The target is a BFN domain-containing protein from unclassified Deltaproteobacteria.

Target sequence: MNTLIQLEIGVLLIDTATQQPVVMLKDLNEERALPIVIGLSEAGAIASEMERLQFPRPMTHDLLKNLLDTFQATLEKIVVCDLRENTFYAQLHITKDGEELLVDARPSDAIALALRAGAAIYACESVIDKAAVSTSKLQVEEPPEPEELHVPEASDDAELIKEFLEGLREGDFGKYKM

Starting minibinder: QRRFILFLIFKLMLEQGELSFDEFIQLLSHFAKKMKNEEKKEKMKKIIEIIEKNPDEIDHEFMEEILDFFQRLLEKQ

Backbone model:
Amino acid sequence: MNTLIQLEIGVLLIDTATQQPVVMLKDLNEERALPIVIGLSEAGAIASEMERLQFPRPMTHDLLKNLLDTFQATLEKIVVCDLRENTFYAQLHITKDGEELLVDARPSDAIALALRAGAAIYACESVIDKAAVSTSKLQVEEPPEPEELHVPEASDDAELIKEFLEGLREGDFGKYKM
Amino acid sequence: QRRFILFLIFKLMLEQGELSFDEFIQLLSHFAKKMKNEEKKEKMKKIIEIIEKNPDEIDHEFMEEILDFFQRLLEKQ
Repeated sequence: MNTLIQLEIGVLLIDTATQQPVVMLKDLNEERALPIVIGLSEAGAIASEMERLQFPRPMTHDLLKNLLDTFQATLEKIVVCDLRENTFYAQLHITKDGEELLVDARPSDAIALALRAGAAIYACESVIDKAAVSTSKLQVEEPPEPEELHVPEASDDAELIKEFLEGLREGDFGKYKM
Repeated sequence: QRRFILFLIFKLMLEQGELSFDEFIQLLSHFAKKMKNEEKKEKMKKIIEIIEKNPDEIDHEFMEEILDFFQRLLEKQ
């Protein structure tokens, strides 16, 4: 019997050694997280939905959601269901006309689609047991802002904007490209 | 902070040619809407308008610098 553990997106991060995006799926009530290495375009799809950013044209995962809607199919949940040879597997649990359909998917695509559809994210407990890490070991921290002194905000930003605008008028991008 | 990582992801996408010019403009517009200071928001909007009117004069390195600039403005508020 494979118990399903509900997860939510904890963080997106970039592994500095590999430069690969990683999505951390955390247990809602526990201190465990499942790290999944994903592609950059899938990280962008996840990030855009987390930020509620809407592009002028549908991206791939927007199109997938639109196709589900067009065929009147409902994404009930996604499940990260297996880990084989260091590869994670996921299933889309879809209902159409009262019938349950299971579709194989990469976890990255499943997550991006689940966010758009408002579907819950799960993993099998066996996958969590194999691959999850303690959240107390996760150090996701932005560098502190080096701004320590009281400085009028407009003076710093106004000068940079002015130089940028002047550069564009002259058609010279060299200094600003730096 | 969560917004910093999101900026980094979009910057990497821009660096690798994964964002179209229109998508870049929408990204900038999205972040300008997040600016609380109305004077800075209007300046950010003016920058976006200039970029939109001069698409052939902007390369990816310049786009990355603008994204970094918008990020810094948002982090200071």

All the structures and binding effects described here were predicted by computer, and none was measured.

## Mutant 1: H30K and F62V

The binder's H30, in helix 2, hydrogen-bonded to target E51 and rested against L53. Its F62, in helix 4, lay against target F164, L168 and Y176. With H30K and F62V, predicted binding was poorer, so the starting design remained the current lead.

The binder shifted. K30 traded E51 for a hydrogen bond to the target's Q54 backbone, while V62 reached only target F173. Losing either the E51 bond or the large aromatic ring could have been responsible.

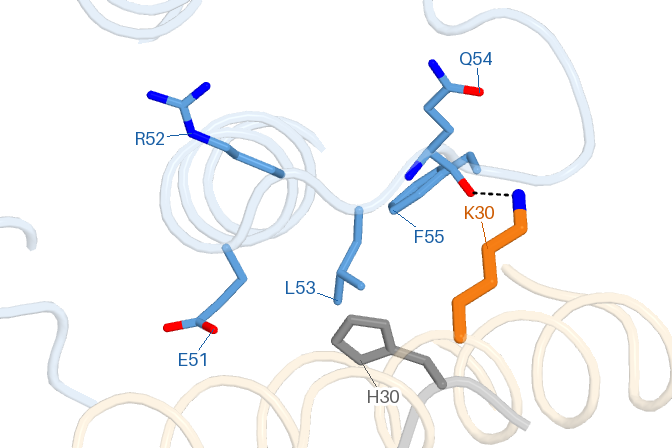
H30K near target E51, L53 and Q54, with the old side chain in gray, the new one in orange and target residues in blue. Here and below, any dashes link polar atoms that lie close in one sampled model; the text counts only contacts that most of the models share.

## Mutant 2: E65I

E65, in the binder's helix 4, had no lasting contact with the target. Relative to the current lead, E65I made a poorer binder in the prediction.

The isoleucine met target F164 and the pose moved. Hydrophobic contact usually helps, so the contacts don't explain the loss.

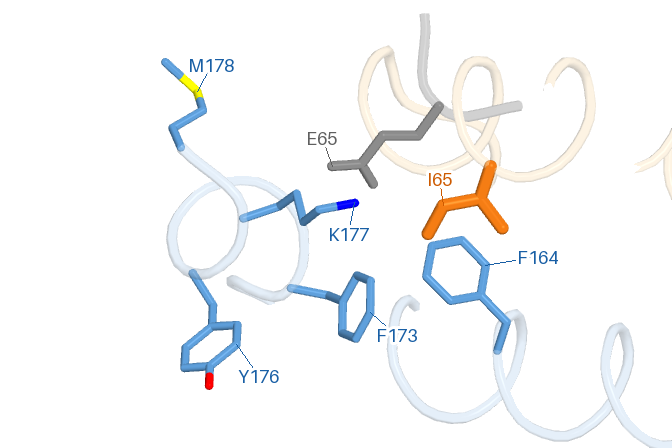
E65I near target F164, F173 and Y176.

## Mutant 3: I51S

The binder's I51, in helix 3, also made no steady target contact. As I read the prediction, I51S was a large loss for binding.

Serine stayed clear too, but the binder shifted and its helix 1 lost contacts with target L12 and I14. The isoleucine may have supported the binder's own fold in a way that a small polar residue could not.

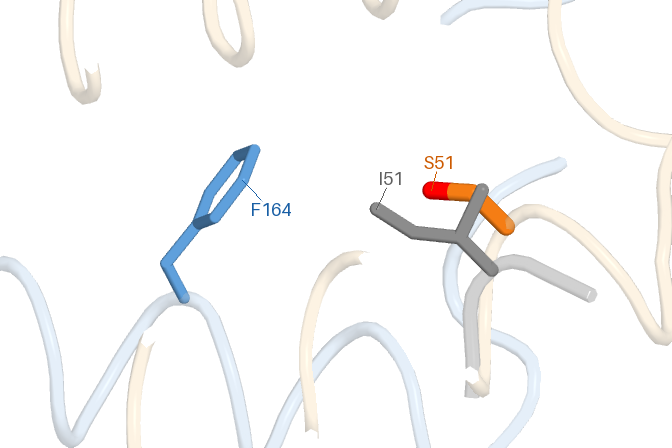
I51S with target F164.

## Mutant 4: R2Q

R2, at the start of the binder's helix 1, leaned on target M50. After R2Q, the binder showed a gain in predicted affinity, and this mutant became the current lead.

Glutamine kept M50, added target V11 and hydrogen-bonded to the backbone of target L12. As the pose adjusted, binder L6 also reached L12 and M50. A neutral amide is a good partner for the exposed backbone of a strand, and it probably anchored this end of the helix.

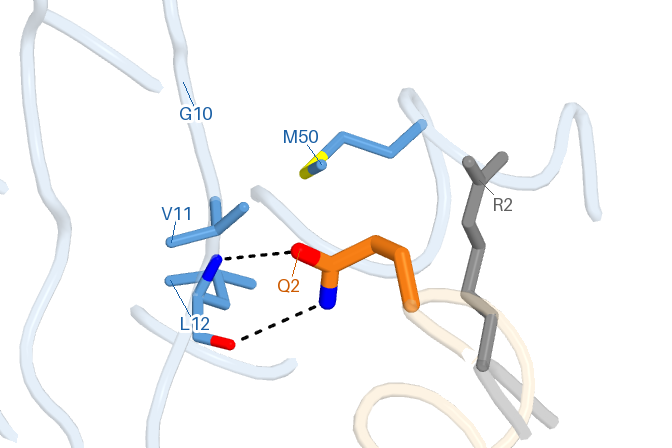
R2Q beside target V11, L12 and M50.

## Mutant 5: L6Y and K41L

The binder's L6, in helix 1, sat against target L12, A47, M50 and E51, while its K41, in helix 3, had no stable contact. With L6Y and K41L, binding was expected to be better, and both joined R2Q in the current lead.

Tyrosine covered the same residues in a slightly different arrangement, with binder I5 regaining target L12 and Q2 leaving M50. L41 stayed off the target. The larger ring may have filled this partly polar patch better, but leucine could have helped the fold, so neither mutation gets sole credit.

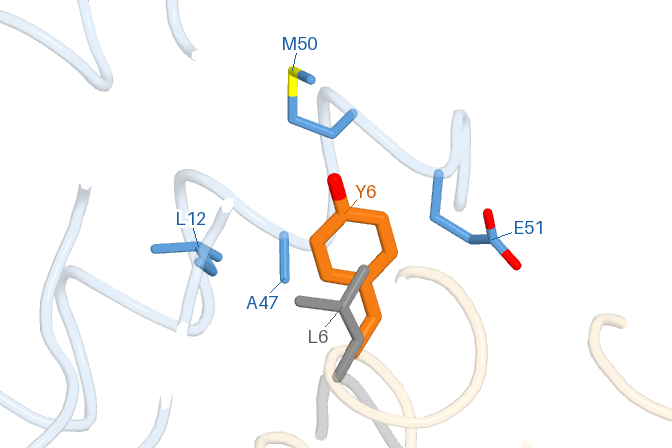
L6Y against target L12, A47, M50 and E51.

## Mutant 6: M13E

M13, in the binder's helix 1, lay against target L40. Relative to the current lead, M13E gave a poorer predicted binder.

Glutamate still touched L40, but binder R3 lost its salt bridge to target E51, even as K34 gained one, and binder F10 left target G44. A charge beside a leucine was probably a poor substitute for a hydrophobic methionine.

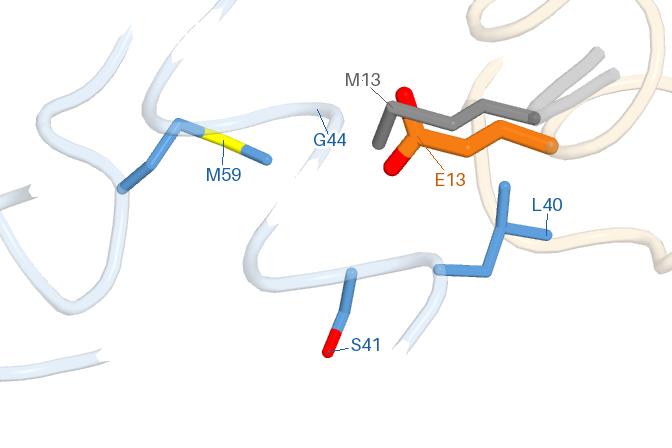
M13E near target L40, S41 and G44.

## Mutant 7: H30M

In the current lead, binder H30 hydrogen-bonded to both the side chain and backbone of target E51 and touched L53. To my reading, H30M was a major loss for modelled binding.

Methionine rested on target L53 and Q54 without those bonds, and binder Q26 lost its own bond to the Q54 backbone. Both replacements tried at position 30 gave up E51, suggesting that histidine's polar ring mattered here.

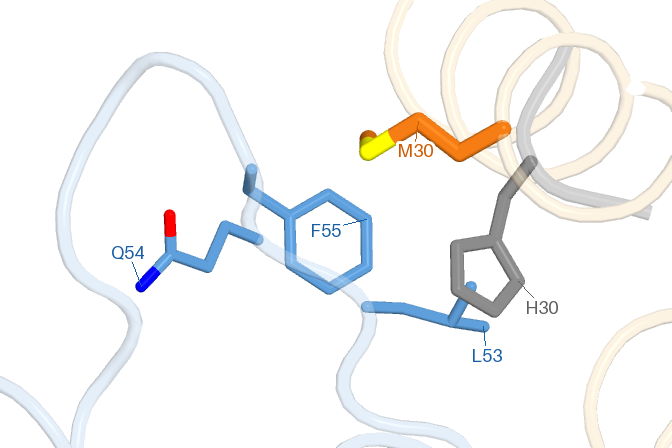
H30M near target L53, Q54 and F55, with the old binder laid onto the new pose.

## Mutant 8: M13E and E52R

This mutant combined M13E, at the contact with target L40, with E52R at a helix 3 position that made no steady target contact. After both mutations, predicted affinity fell far below that of the current lead.

E13 gained a hydrogen bond to the target's G44 backbone, but the pose shifted and binder R3 again lost E51. R52 stayed off the target. Since M13E alone had cost less, the charge reversal probably added harm, though the contacts don't show how.

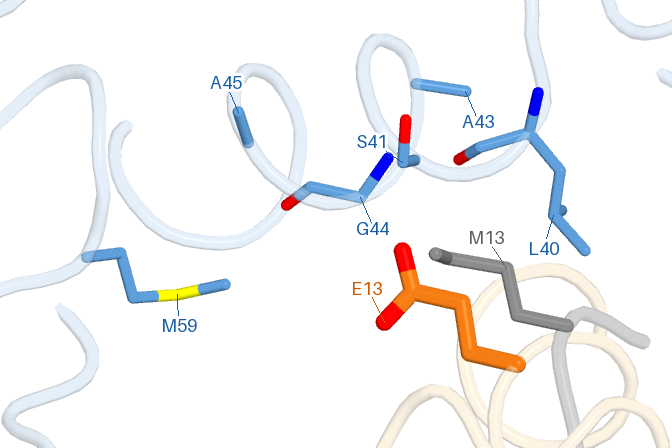
M13E near target L40, A43 and G44.

## Mutant 9: M13E and P55G

Here M13E came with P55G, which replaced a binder loop proline that had no lasting target contact. With this pair, binding was likely to be much poorer.

E13 remained on target L40 and G55 made no steady contact, while binder F10 lost target G44 and F55. Swapping rigid proline for flexible glycine may have loosened the binder, compounding the cost of M13E.

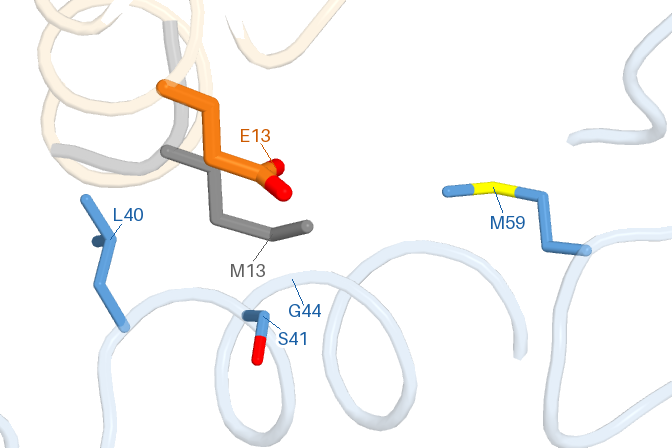
M13E beside target L40, G44 and M59.

## Mutant 10: D22Y and E23L

In the binder's helix 2, D22 only grazed target P56 and E23 rested on target F55. Relative to the current lead, D22Y and E23L made a far poorer binder in the model.

Y22 settled on P56, and L23 touched target F55 and M59. However, binder F10 lost F55 and G44. The new hydrophobic side chains may have won this target loop at F10's expense.

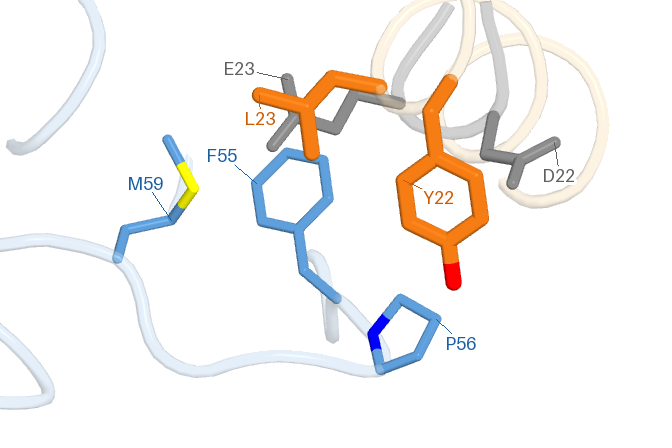
E23L and D22Y beside target F55, P56 and M59.

## Mutant 11: L19M and R72Y

The binder's loop residue L19 brushed target F55, and R72 in helix 4 brushed target L149. The way I see the prediction, L19M with R72Y was a heavy loss for binding.

M19 made no steady contact, while Y72 met target V151 and A154 and hydrogen-bonded to the A154 backbone. The pose moved and binder F10 lost F55, which may have outweighed those additions.

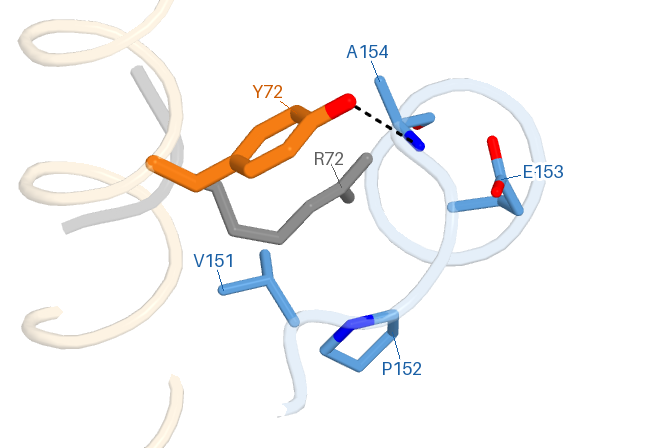
R72Y near target V151 and A154, with the old binder laid onto the new pose.

## Mutant 12: F10N and R72L

F10, in the binder's helix 1, nestled among target G44, A47, S48, L53 and F55, while R72 only skimmed target L149. After F10N and R72L, the binder showed a steep drop in predicted affinity.

The complex could not be modelled with confidence, leaving no contacts to read. I suspect the small polar asparagine could not fill the ring's site, but R72L was not tested separately.

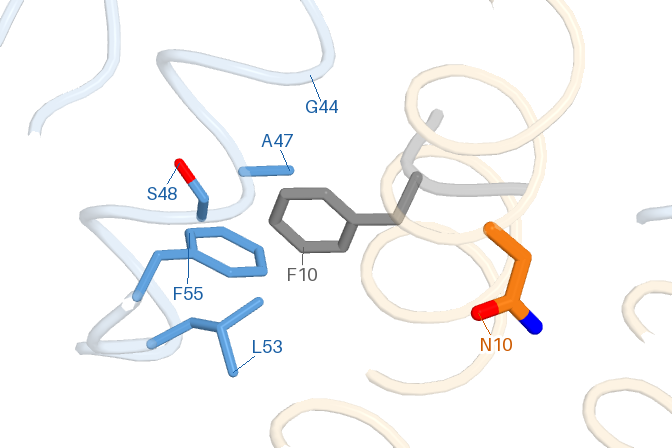
F10N with target G44, A47, S48, L53 and F55.

## Mutant 13: Q2L and R3K

Binder Q2 touched target V11 and bonded to the L12 backbone, and binder R3 formed a salt bridge with target E51. With Q2L and R3K, expected binding was much poorer.

L2 had no steady contact, K3 hardly reached E51, and the binder shifted. Leucine's side chain cannot hydrogen-bond and lysine is shorter than arginine, so the pair probably released the start of helix 1.

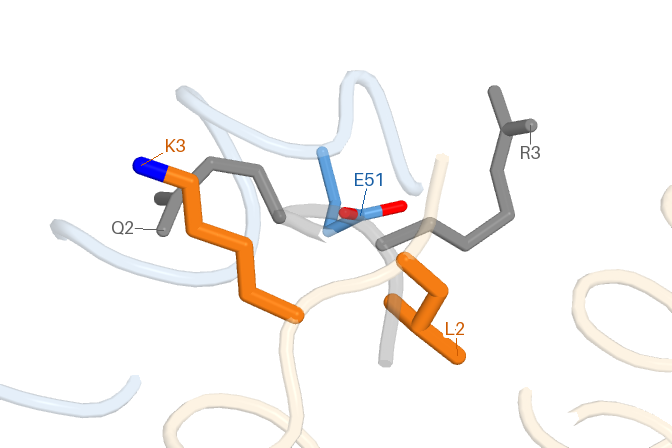
Q2L and R3K with target E51, with the old binder laid onto the new pose.

## Mutant 14: Y6R and E65K

The binder's Y6 covered target L12, A47, M50 and E51, and its E65 had no stable contact. Relative to the current lead, Y6R and E65K gave a roughly equivalent predicted binder, and neither was kept.

In a shifted pose, R6 lost L12 but kept the rest and formed a salt bridge with E51. K65 touched target L160. The salt bridge may have offset the lost packing, though the two mutations could also have cancelled out.

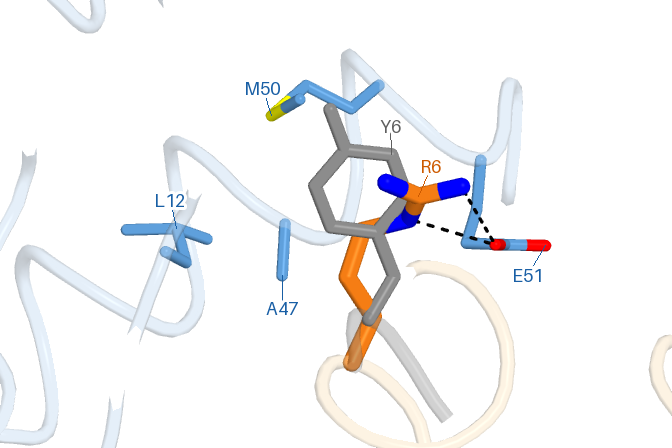
Y6R near target L12, A47, M50 and E51.

## Mutant 15: F31S and F69I

F31, in the binder's helix 2, lay against target E51, while F69 in helix 4 had no steady contact in the current lead. As I see it, F31S with F69I was a large loss for predicted binding.

S31 only grazed target L53, and I69 reached target F164. Binder I9, F10 and Q26 all lost contacts. Removing two aromatic rings may have disturbed the packing that positioned the helices.

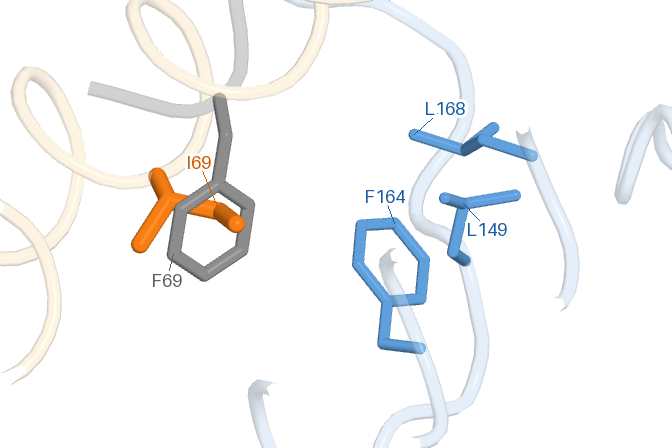
F69I near target L149, F164 and L168.

## Mutant 16: F4I

F4, in the binder's helix 1, made no lasting target contact. After F4I, predicted affinity was about level with the current lead, which stayed in place.

Isoleucine also stayed off the target, and the only new contact was between binder R72 and target V151. This position apparently tolerated either hydrophobic residue.

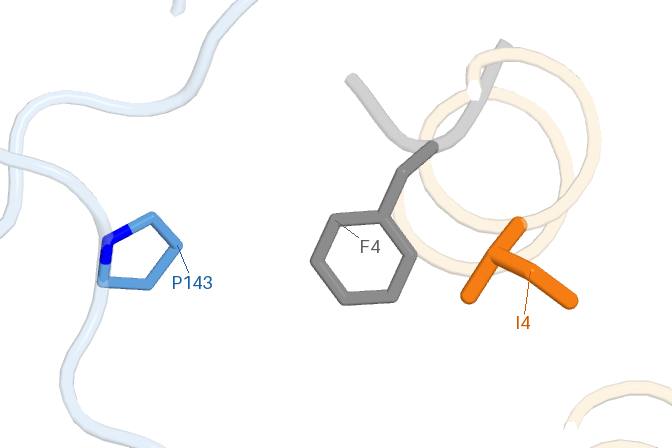
F4I with target P143.

## Mutant 17: L19F

The binder's L19, in the loop before helix 2, lightly touched target F55. With L19F, binding was predicted to be poorer, and the mutation was dropped.

F19 packed against F55, but binder F10 lost both F55 and G44, and binder R3 lost its packing on target E51. F10 had also lost F55 in the mutant carrying L19M, so leucine may have helped keep that ring seated.

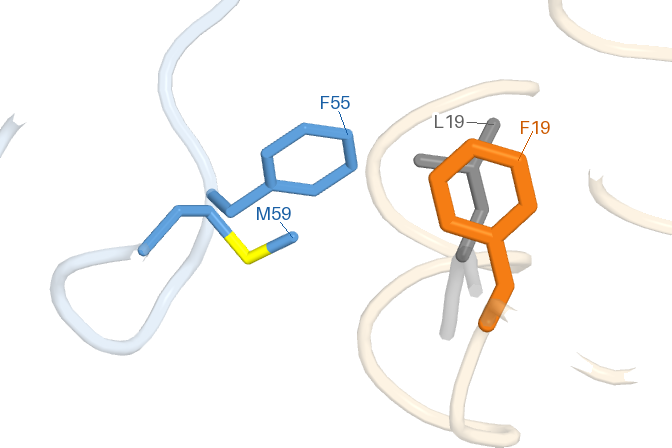
L19F beside target F55 and M59.

## The final design

The best design was mutant 5, carrying R2Q, L6Y and K41L. It was predicted to bind far better than the starting design, with a confidently modelled interface.

Final sequence: QQRFIYFLIFKLMLEQGELSFDEFIQLLSHFAKKMKNEEKLEKMKKIIEIIEKNPDEIDHEFMEEILDFFQRLLEKQ

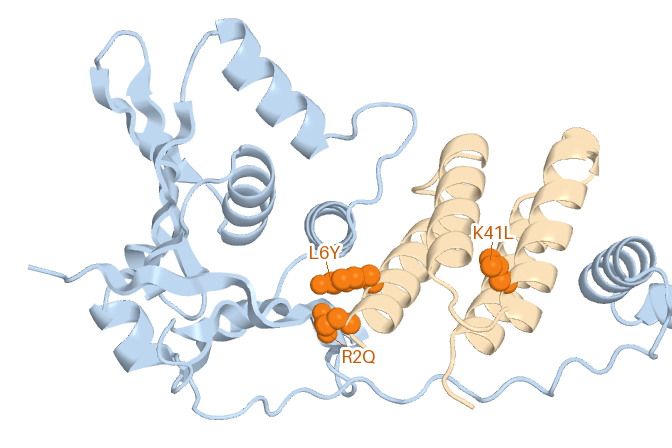
The final complex, with the target in pale blue, the binder in pale orange and side chains that differ from the start as orange spheres.

## What this target wants

The predictions favored an interface carried mainly by the binder's first two helices. In helix 1, that meant glutamine at position 2 for the target's L12 backbone, arginine at 3 for target E51, and a large side chain such as tyrosine at 6 over target A47 and M50. Hydrophobic I5 and I9 covered target L12, F10 filled the site between target G44 and F55, and uncharged M13 suited target L40.

In helix 2, the models favored histidine at 30 to hydrogen-bond with target E51, supported by Q26 on the Q54 backbone and F31 against E51. Farther along, the binder's hydrophobic I47, I50 and F62 met target I161, L165 and L168.

The predictions argued against a negative charge at 13, replacing H30, and adding bulk near target F55 that displaced binder F10. They also argued for caution away from the interface, as with binder I51, and against assuming that an extra hydrophobic contact would improve binding.